Binding a helical surface on a Nostocales carrier domain

An exposed leucine, flanked on its helix by other aliphatic side chains and small serines, marks the binding site on this target, a carrier domain-containing protein from Nostocales.

The target sequence, possibly one domain of the protein, is: MPNRQEILEILGEAMEINSADITEETALKNLGDAWDSVAILSVISIIDSYAQKSIPVNAIVESKTIKDLIDLVYKNDNQVISYQ

The starting design, a 71-residue minibinder, is: SLRFLRYTIYAVAKAYRMPTNDPEEIFQLLIKFAKEKRAEEDGIEDEDFSDEELAFLRRQAETVVEVKALK

The predicted pose of the binder on its target:
């Protein structure tokens, strides 16, 4: 399981954004045109790769920050982590 | 692997732009584009993907269909 910084870097690469320019607190709307349908597809592939689960497309669409996207990797399989 | 994931992200972006909604055709396109990226980055040209890698690409083809349908 990769750490959160590694996932952030992969997300930035997928959206063609320098990972030094984003943090988990970066709002997706601030990414402008980089946050498009292709970006959504990339994120679903990233989450499937690490979480080995089908994430509903609506969960991706309803996300507001980079943190929200990264959290989807861990959320359903890490109930203990979620309760901390 | 991380390299395979990078090939997949490239392939999905290209397949999304193709004028098809057939998941099998999209799957074949994903294979083609992922092999192109692998050849470009790693110089590997004559190897097939494993069954696990192909299963992953097939799931991504279904996702491409779903996202195309969101209009």
């Amino acid at each position: 399981m990769p750490n959160r910084q590694e996932i952030l870097e992969i997300l930035g690469e997928a959206m063609e954004i320098n990972s030094a320019d984003i943090t988990e607190e970066t709002a997706l709307k601030n990414l402008g045109d980089a946050w498009d349908s292709v970006a959504i597809l990339s994120v679903i592939s990233i989450i499937d790769s690490y979480a080995q689960k089908s994430i509903p497309v609506n969960a991706i669409v309803e996300s507001k920050t980079i943190k929200d996207l990264i959290d989807l990797v861990y959320k359903n399989d890490n109930q203990v982590i979620s309760y901390q | 692997s991380l390299r395979f994931l990078r090939y997949t992200i490239y392939a999905v972006a290209k397949a999304y732009r193709m004028p098809t909604n057939d998941p099998e055709e999209i799957f074949q396109l994903l294979i083609k584009f992922a092999k192109e990226k692998r050849a470009e980055e790693d110089g590997i040209e004559d190897e097939d993907f494993s069954d696990e890698e192909l299963a992953f690409l097939r799931r991504q083809a279904e996702t491409v269909v779903e996202v195309k349908a969101l209009k």

That leucine is the target's Leu41, and binder helices 1 and 3 meet over it. Helix 1 also reaches the target's Glu13 and Ile46, while helix 3 passes its Ile44 and Asp48. All structures and outcomes here are computed predictions, not laboratory measurements. Each trial mutates the current lead, the best design so far, and is compared with it.

1. Binder leucine 5 to tyrosine, in helix 1, is paired with glutamate 66 to leucine, in helix 3. Leu5 rests against the target's Ile46, Ser49 and Tyr50, while Glu66 grazes its Val57. Predicted binding is far weaker, and the starting design stays. No reliable bound arrangement emerges, so the contacts cannot show which mutation is responsible.

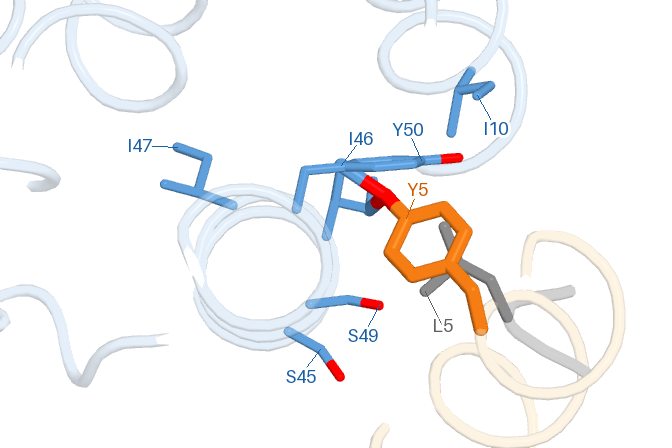
Leucine 5 to tyrosine, with the old side chain gray, the new one orange, and target residues including Ile46, Ser49 and Tyr50 blue. These views use one predicted model apiece and draw its polar contacts as dashes; the text follows the consensus of the predictions, so the two can differ.

2. Binder glutamine 60 to tyrosine replaces a helix 3 amide that hydrogen-bonds to the target's Ser45 and Asp48. The modelled interaction gets weaker. Tyrosine lies against Ser45 and bonds to its backbone, but the Asp48 bond goes, and binder Leu5 and Phe56 lose some packing. The bulky ring probably disturbs the surrounding fit.

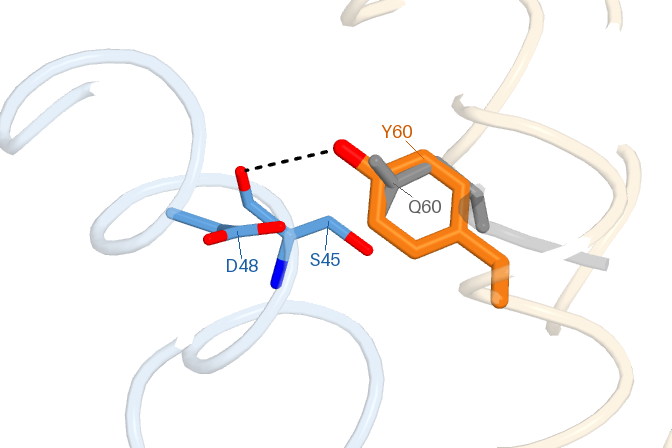
Glutamine 60 to tyrosine, with target Ser45 and Asp48.

3. Binder alanine 13 to lysine lengthens a helix 1 residue that only brushes the target's Val38. Predicted binding is stronger, and the mutation is kept. Lysine lies along Val38 and hydrogen-bonds to the backbone of target Ala14. Its long hydrocarbon stem and polar tip apparently outweigh a lost contact between binder Leu5 and target Tyr50.

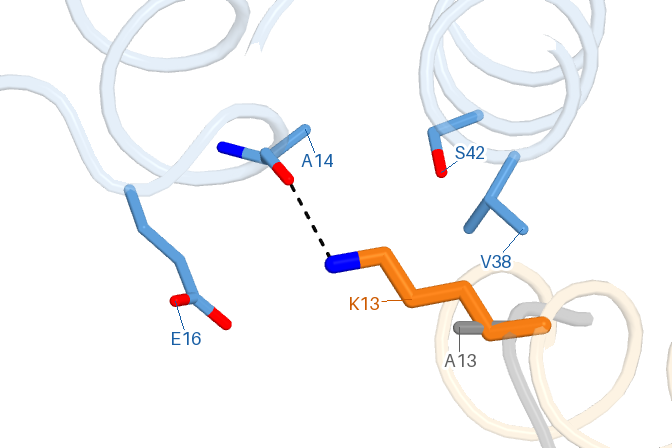
Alanine 13 to lysine, with target Ala14, Glu16 and Val38.

4. Binder threonine 63 to alanine trims a helix 3 residue set against the target's Ile44. The modelled interaction gets stronger, making this the current lead. Alanine meets the same isoleucine, so the contacts do not explain the gain. Removing a hydroxyl from a nonpolar spot may lower the cost of shedding water.

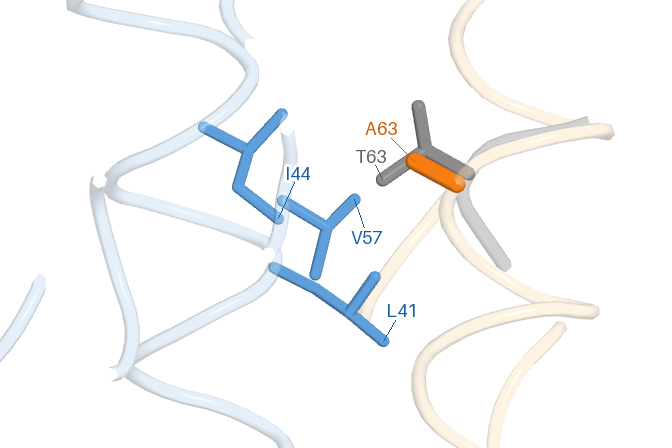
Threonine 63 to alanine, with target Leu41, Ile44 and Val57.

5. Binder phenylalanine 56 to histidine accompanies alanine 63 to leucine, both in helix 3. The phenylalanine covers the target's Ser45, Asp48 and Ser49, and the alanine meets its Ile44. Predicted binding is much weaker. Leucine still reaches Ile44, but histidine only skims the surface, and binder Val12 loses target Leu41. Crowding at position 63 is plausible, although neither mutation is tested alone.

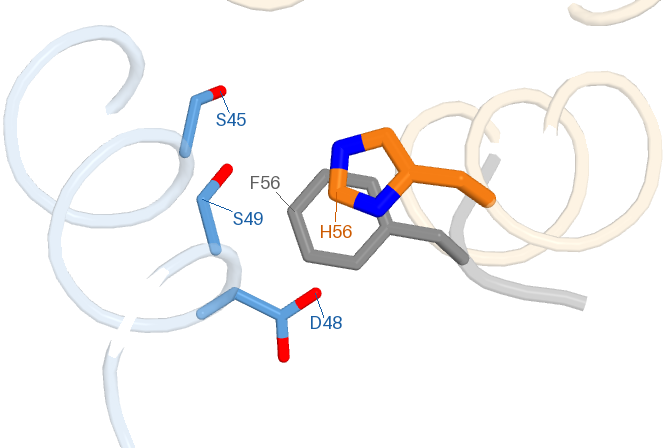
Phenylalanine 56 to histidine, with target Ser45, Asp48 and Ser49.

6. Binder arginine 59 to asparagine shortens a helix 3 residue that hydrogen-bonds to the target's Ser54. Predicted binding is essentially unchanged, and arginine stays. Asparagine bonds to target Asp48 as well as Ser54, suggesting that a neutral polar group can serve here.

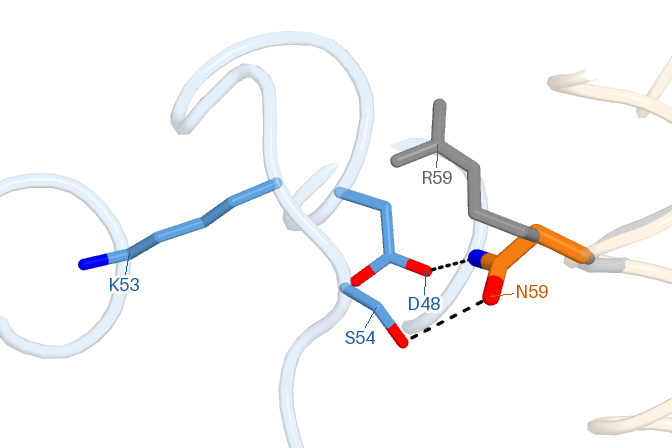
Arginine 59 to asparagine, with target Asp48, Lys53 and Ser54.

7. Binder glutamine 60 to methionine removes the amide bonded to the target's Ser45 and Asp48. The modelled interaction holds steady, and glutamine is retained. Methionine settles against target Ile44 and Ser45, where packing by a flexible chain may offset the lost hydrogen bonds.

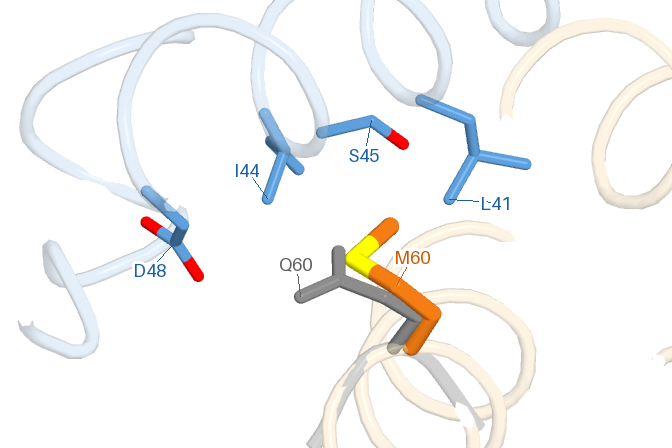
Glutamine 60 to methionine, with target Ile44, Ser45 and Asp48.

8. Binder lysine 71 to arginine alters the C-terminal residue, which has no lasting contact with the target. Predicted binding stays about level, so the current lead stands. Arginine just reaches target Ser37, probably too lightly to matter.

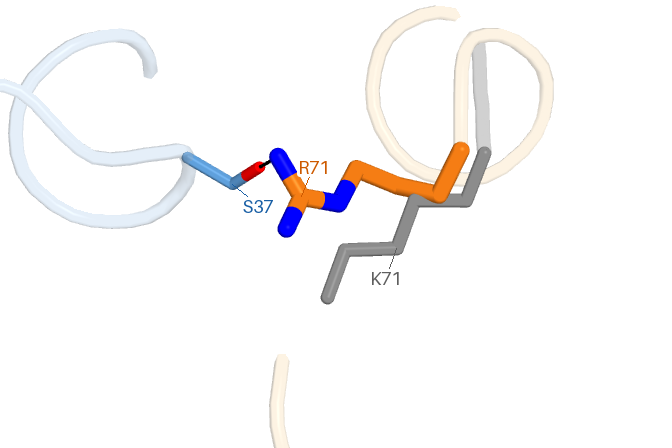
Lysine 71 to arginine, with target Ser37.

9. Binder methionine 18 to glutamate puts a charge at a loop position that does not engage the target. The modelled interaction is much the same, and the mutation is dropped. Glutamate finds no partner on the target either, which likely explains the indifference.

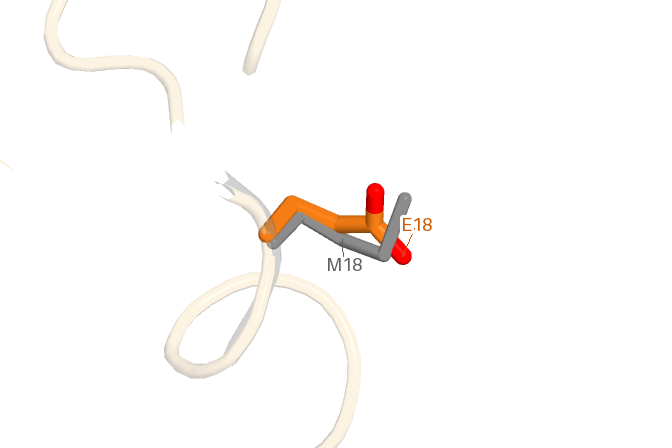
Methionine 18 to glutamate, with no target residue close enough to draw.

10. Binder leucine 5 to tyrosine, now alone, replaces a side chain nestled among the target's Ser45, Ile46 and Ser49. Predicted binding is far weaker. Tyrosine keeps Ile46 and reaches target Ile10 but leaves both serines, suggesting that the ring does not fit the leucine's niche. This mutation could by itself account for the loss in trial 1.

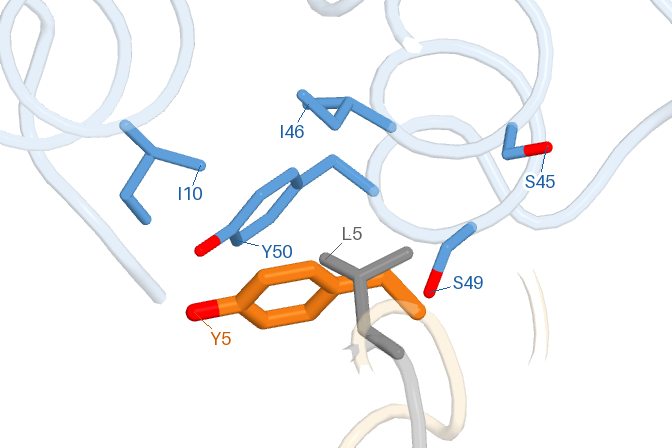
Leucine 5 to tyrosine, with target Ile10, Ser45, Ile46 and Ser49.

11. Binder leucine 2 to arginine changes the start of helix 1, in glancing contact with the target's Ile10 and Tyr50. There is no clear change in predicted binding, and leucine stays. Arginine makes no stable contact, so this edge seems to contribute little.

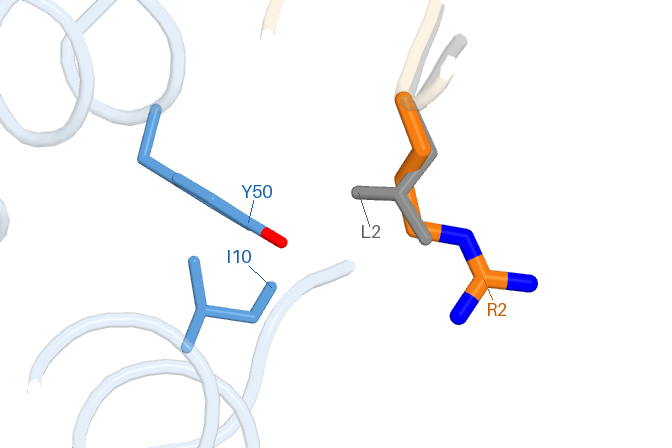
Leucine 2 to arginine, with target Ile10 and Tyr50.

12. Binder glutamine 28 to glutamate falls in helix 2, clear of the target. The modelled interaction is about as before, and glutamine remains. The added charge has no target contact and is presumably too remote to matter.

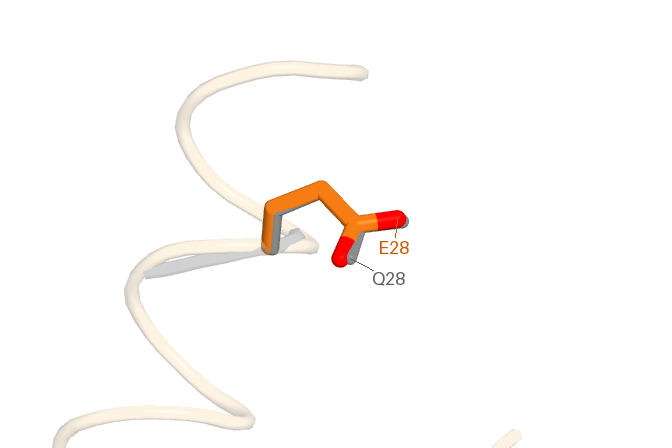
Glutamine 28 to glutamate, with no target residue close enough to draw.

13. Binder leucine 5 to histidine comes with valine 67 to isoleucine, in helix 3. The leucine touches the target's Ser45, Ile46 and Ser49, and the valine its Ser37 and Leu41. The modelled interaction gets much weaker. Isoleucine adds target Ile40 and Val57, but histidine keeps only Ser49, and binder Gln60 loses its hydrogen bond to Ser45. Trial 10 makes position 5 the likelier cause, though the effects are not separated.

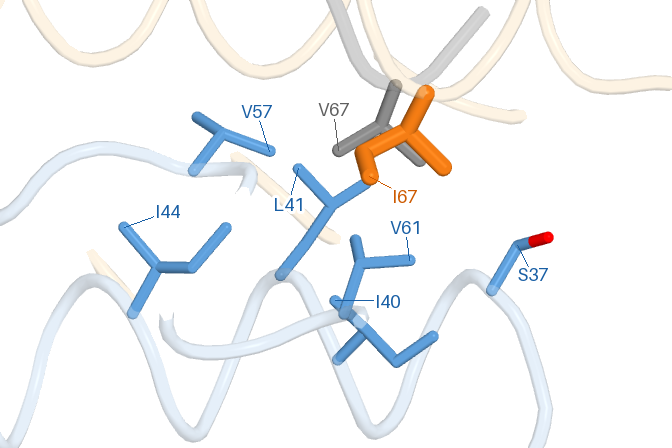
Valine 67 to isoleucine, with target Ser37, Ile40, Leu41 and Val57.

14. Binder phenylalanine 56 to arginine is combined with lysine 71 to asparagine. The ring lies over the target's Ser45, Asp48 and Ser49, while the lysine has no steady partner. Predicted binding is stronger, and both mutations enter the current lead. The new residues touch the target only lightly, but binder Leu2 and Ile9 gain packing on target Ile10 and Ser42, respectively, and binder Leu5 trades target Ser49 for Tyr50. Helix 1 may sit better, though neither mutation can be credited alone.

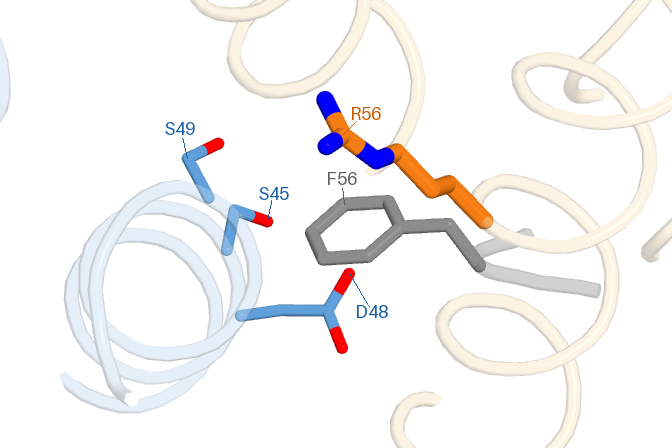
Phenylalanine 56 to arginine, with target Ser45, Asp48 and Ser49.

15. Binder leucine 70 to tyrosine enlarges a residue at the end of helix 3 that skims the target's Val57 and Val61. The modelled interaction gets weaker. Yet tyrosine presses against both valines and hydrogen-bonds to target Asn58, so the contacts leave the loss unexplained.

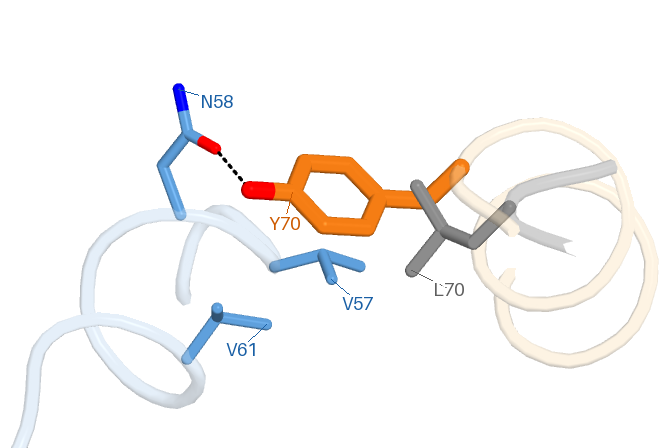
Leucine 70 to tyrosine, with target Val57, Asn58 and Val61.

16. Binder arginine 6 to lysine exchanges the helix 1 partner in a salt bridge with the target's Glu13. Predicted binding is comparable, and arginine is retained. Lysine forms the same bridge, suggesting that either positive group suffices.

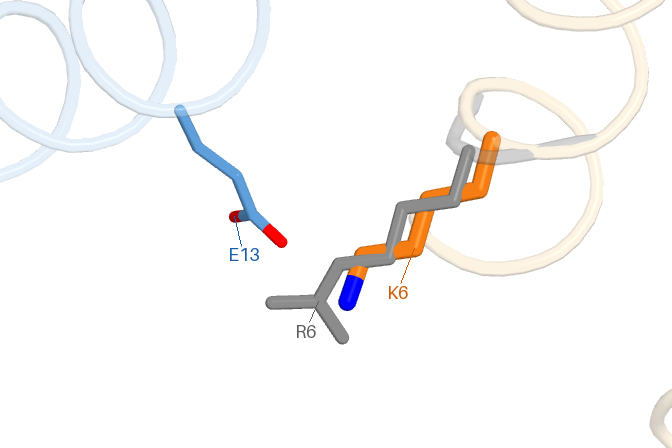
Arginine 6 to lysine, with target Glu13.

17. Binder threonine 8 to tyrosine affects a helix 1 residue just within reach of the target's Ser45. The result is far weaker predicted binding. The ring now leans on Ser45, while binder Leu5 loses target Tyr50. The extra bulk may wedge the helix out of position.

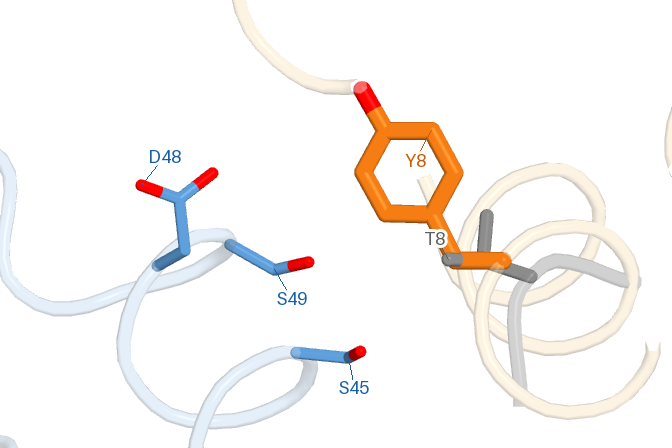
Threonine 8 to tyrosine, with target Ser45, Asp48 and Ser49.

18. Binder valine 67 to glycine removes a side chain resting on the target's Ser37 and Leu41. The modelled interaction becomes much weaker. Glycine holds neither contact, and binder Val64 and Glu66 lose target Leu41 and Val57, respectively. A gap in the packing, together with glycine's flexibility, probably loosens this end of helix 3.

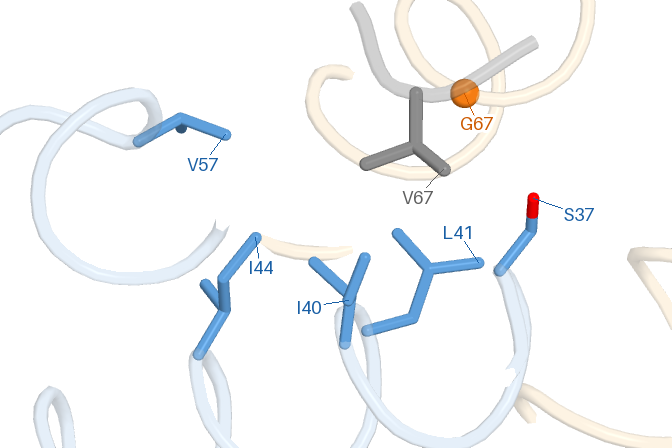
Valine 67 to glycine, with target Ser37, Leu41 and Val57.

19. Binder glutamine 60 to phenylalanine replaces the hydrogen-bonding partner of the target's Ser45 and Asp48. Predicted binding is weaker. The ring meets target Ile44, Ser45 and Asp48 without hydrogen bonds, and the helix 1 contacts gained in trial 14 disappear. Since methionine is tolerated and tyrosine is not, rigid bulk is a likelier cause than the missing bonds alone.

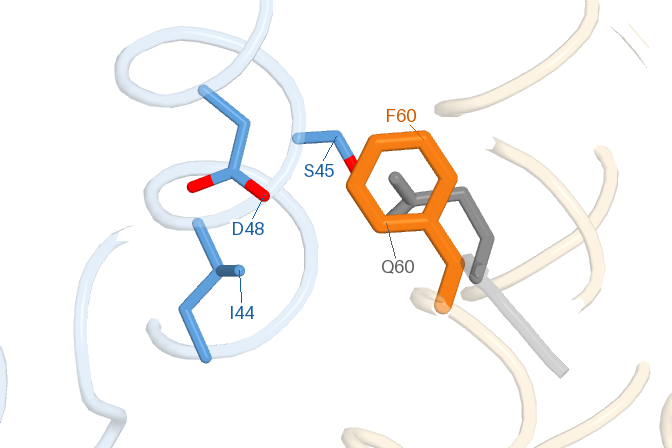
Glutamine 60 to phenylalanine, with target Ile44, Ser45 and Asp48.

The best design is that of trial 14, carrying alanine 13 to lysine, threonine 63 to alanine, phenylalanine 56 to arginine and lysine 71 to asparagine. Its interface is confidently modelled, and its predicted binding is far stronger than that of the start.

Its sequence is: SLRFLRYTIYAVKKAYRMPTNDPEEIFQLLIKFAKEKRAEEDGIEDEDFSDEELARLRRQAEAVVEVKALN

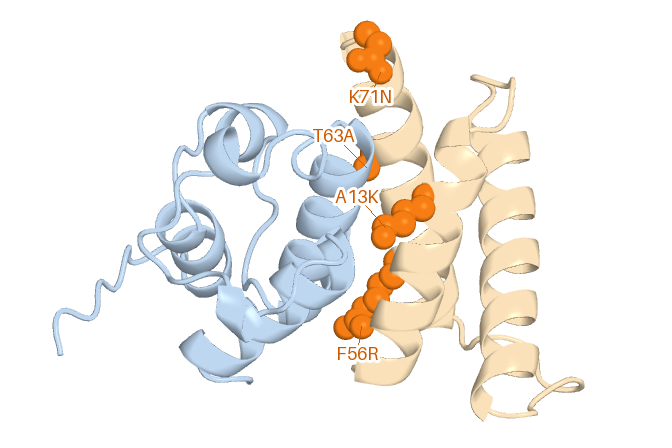
The final complex, with the target pale blue, the binder pale orange and side chains that differ from the start as orange spheres.

The predictions favor a binder that covers the target's Leu41 with hydrophobic side chains, here Val12, Tyr16, Val64 and Val67, and its Ile46 with Leu5 and Ile9. Of these binder positions, only 5 and 67 are tested: the first prefers leucine to the rings tried, and the second needs a side chain to pack with. Lysine is favored at binder position 13, where in the final model it joins packing and a backbone hydrogen bond to a salt bridge with target Glu16. Small, nonpolar alanine suits position 63.

Elsewhere on the binder, the predictions accept either arginine or lysine at 6, arginine or asparagine at 59, and flexible glutamine or methionine at 60. Arg56 and Asn71 are supported only as a pair. They disfavor glycine at 67, aromatic rings at 60, and tyrosine at 5, 8 or 70, even where the ring adds contacts.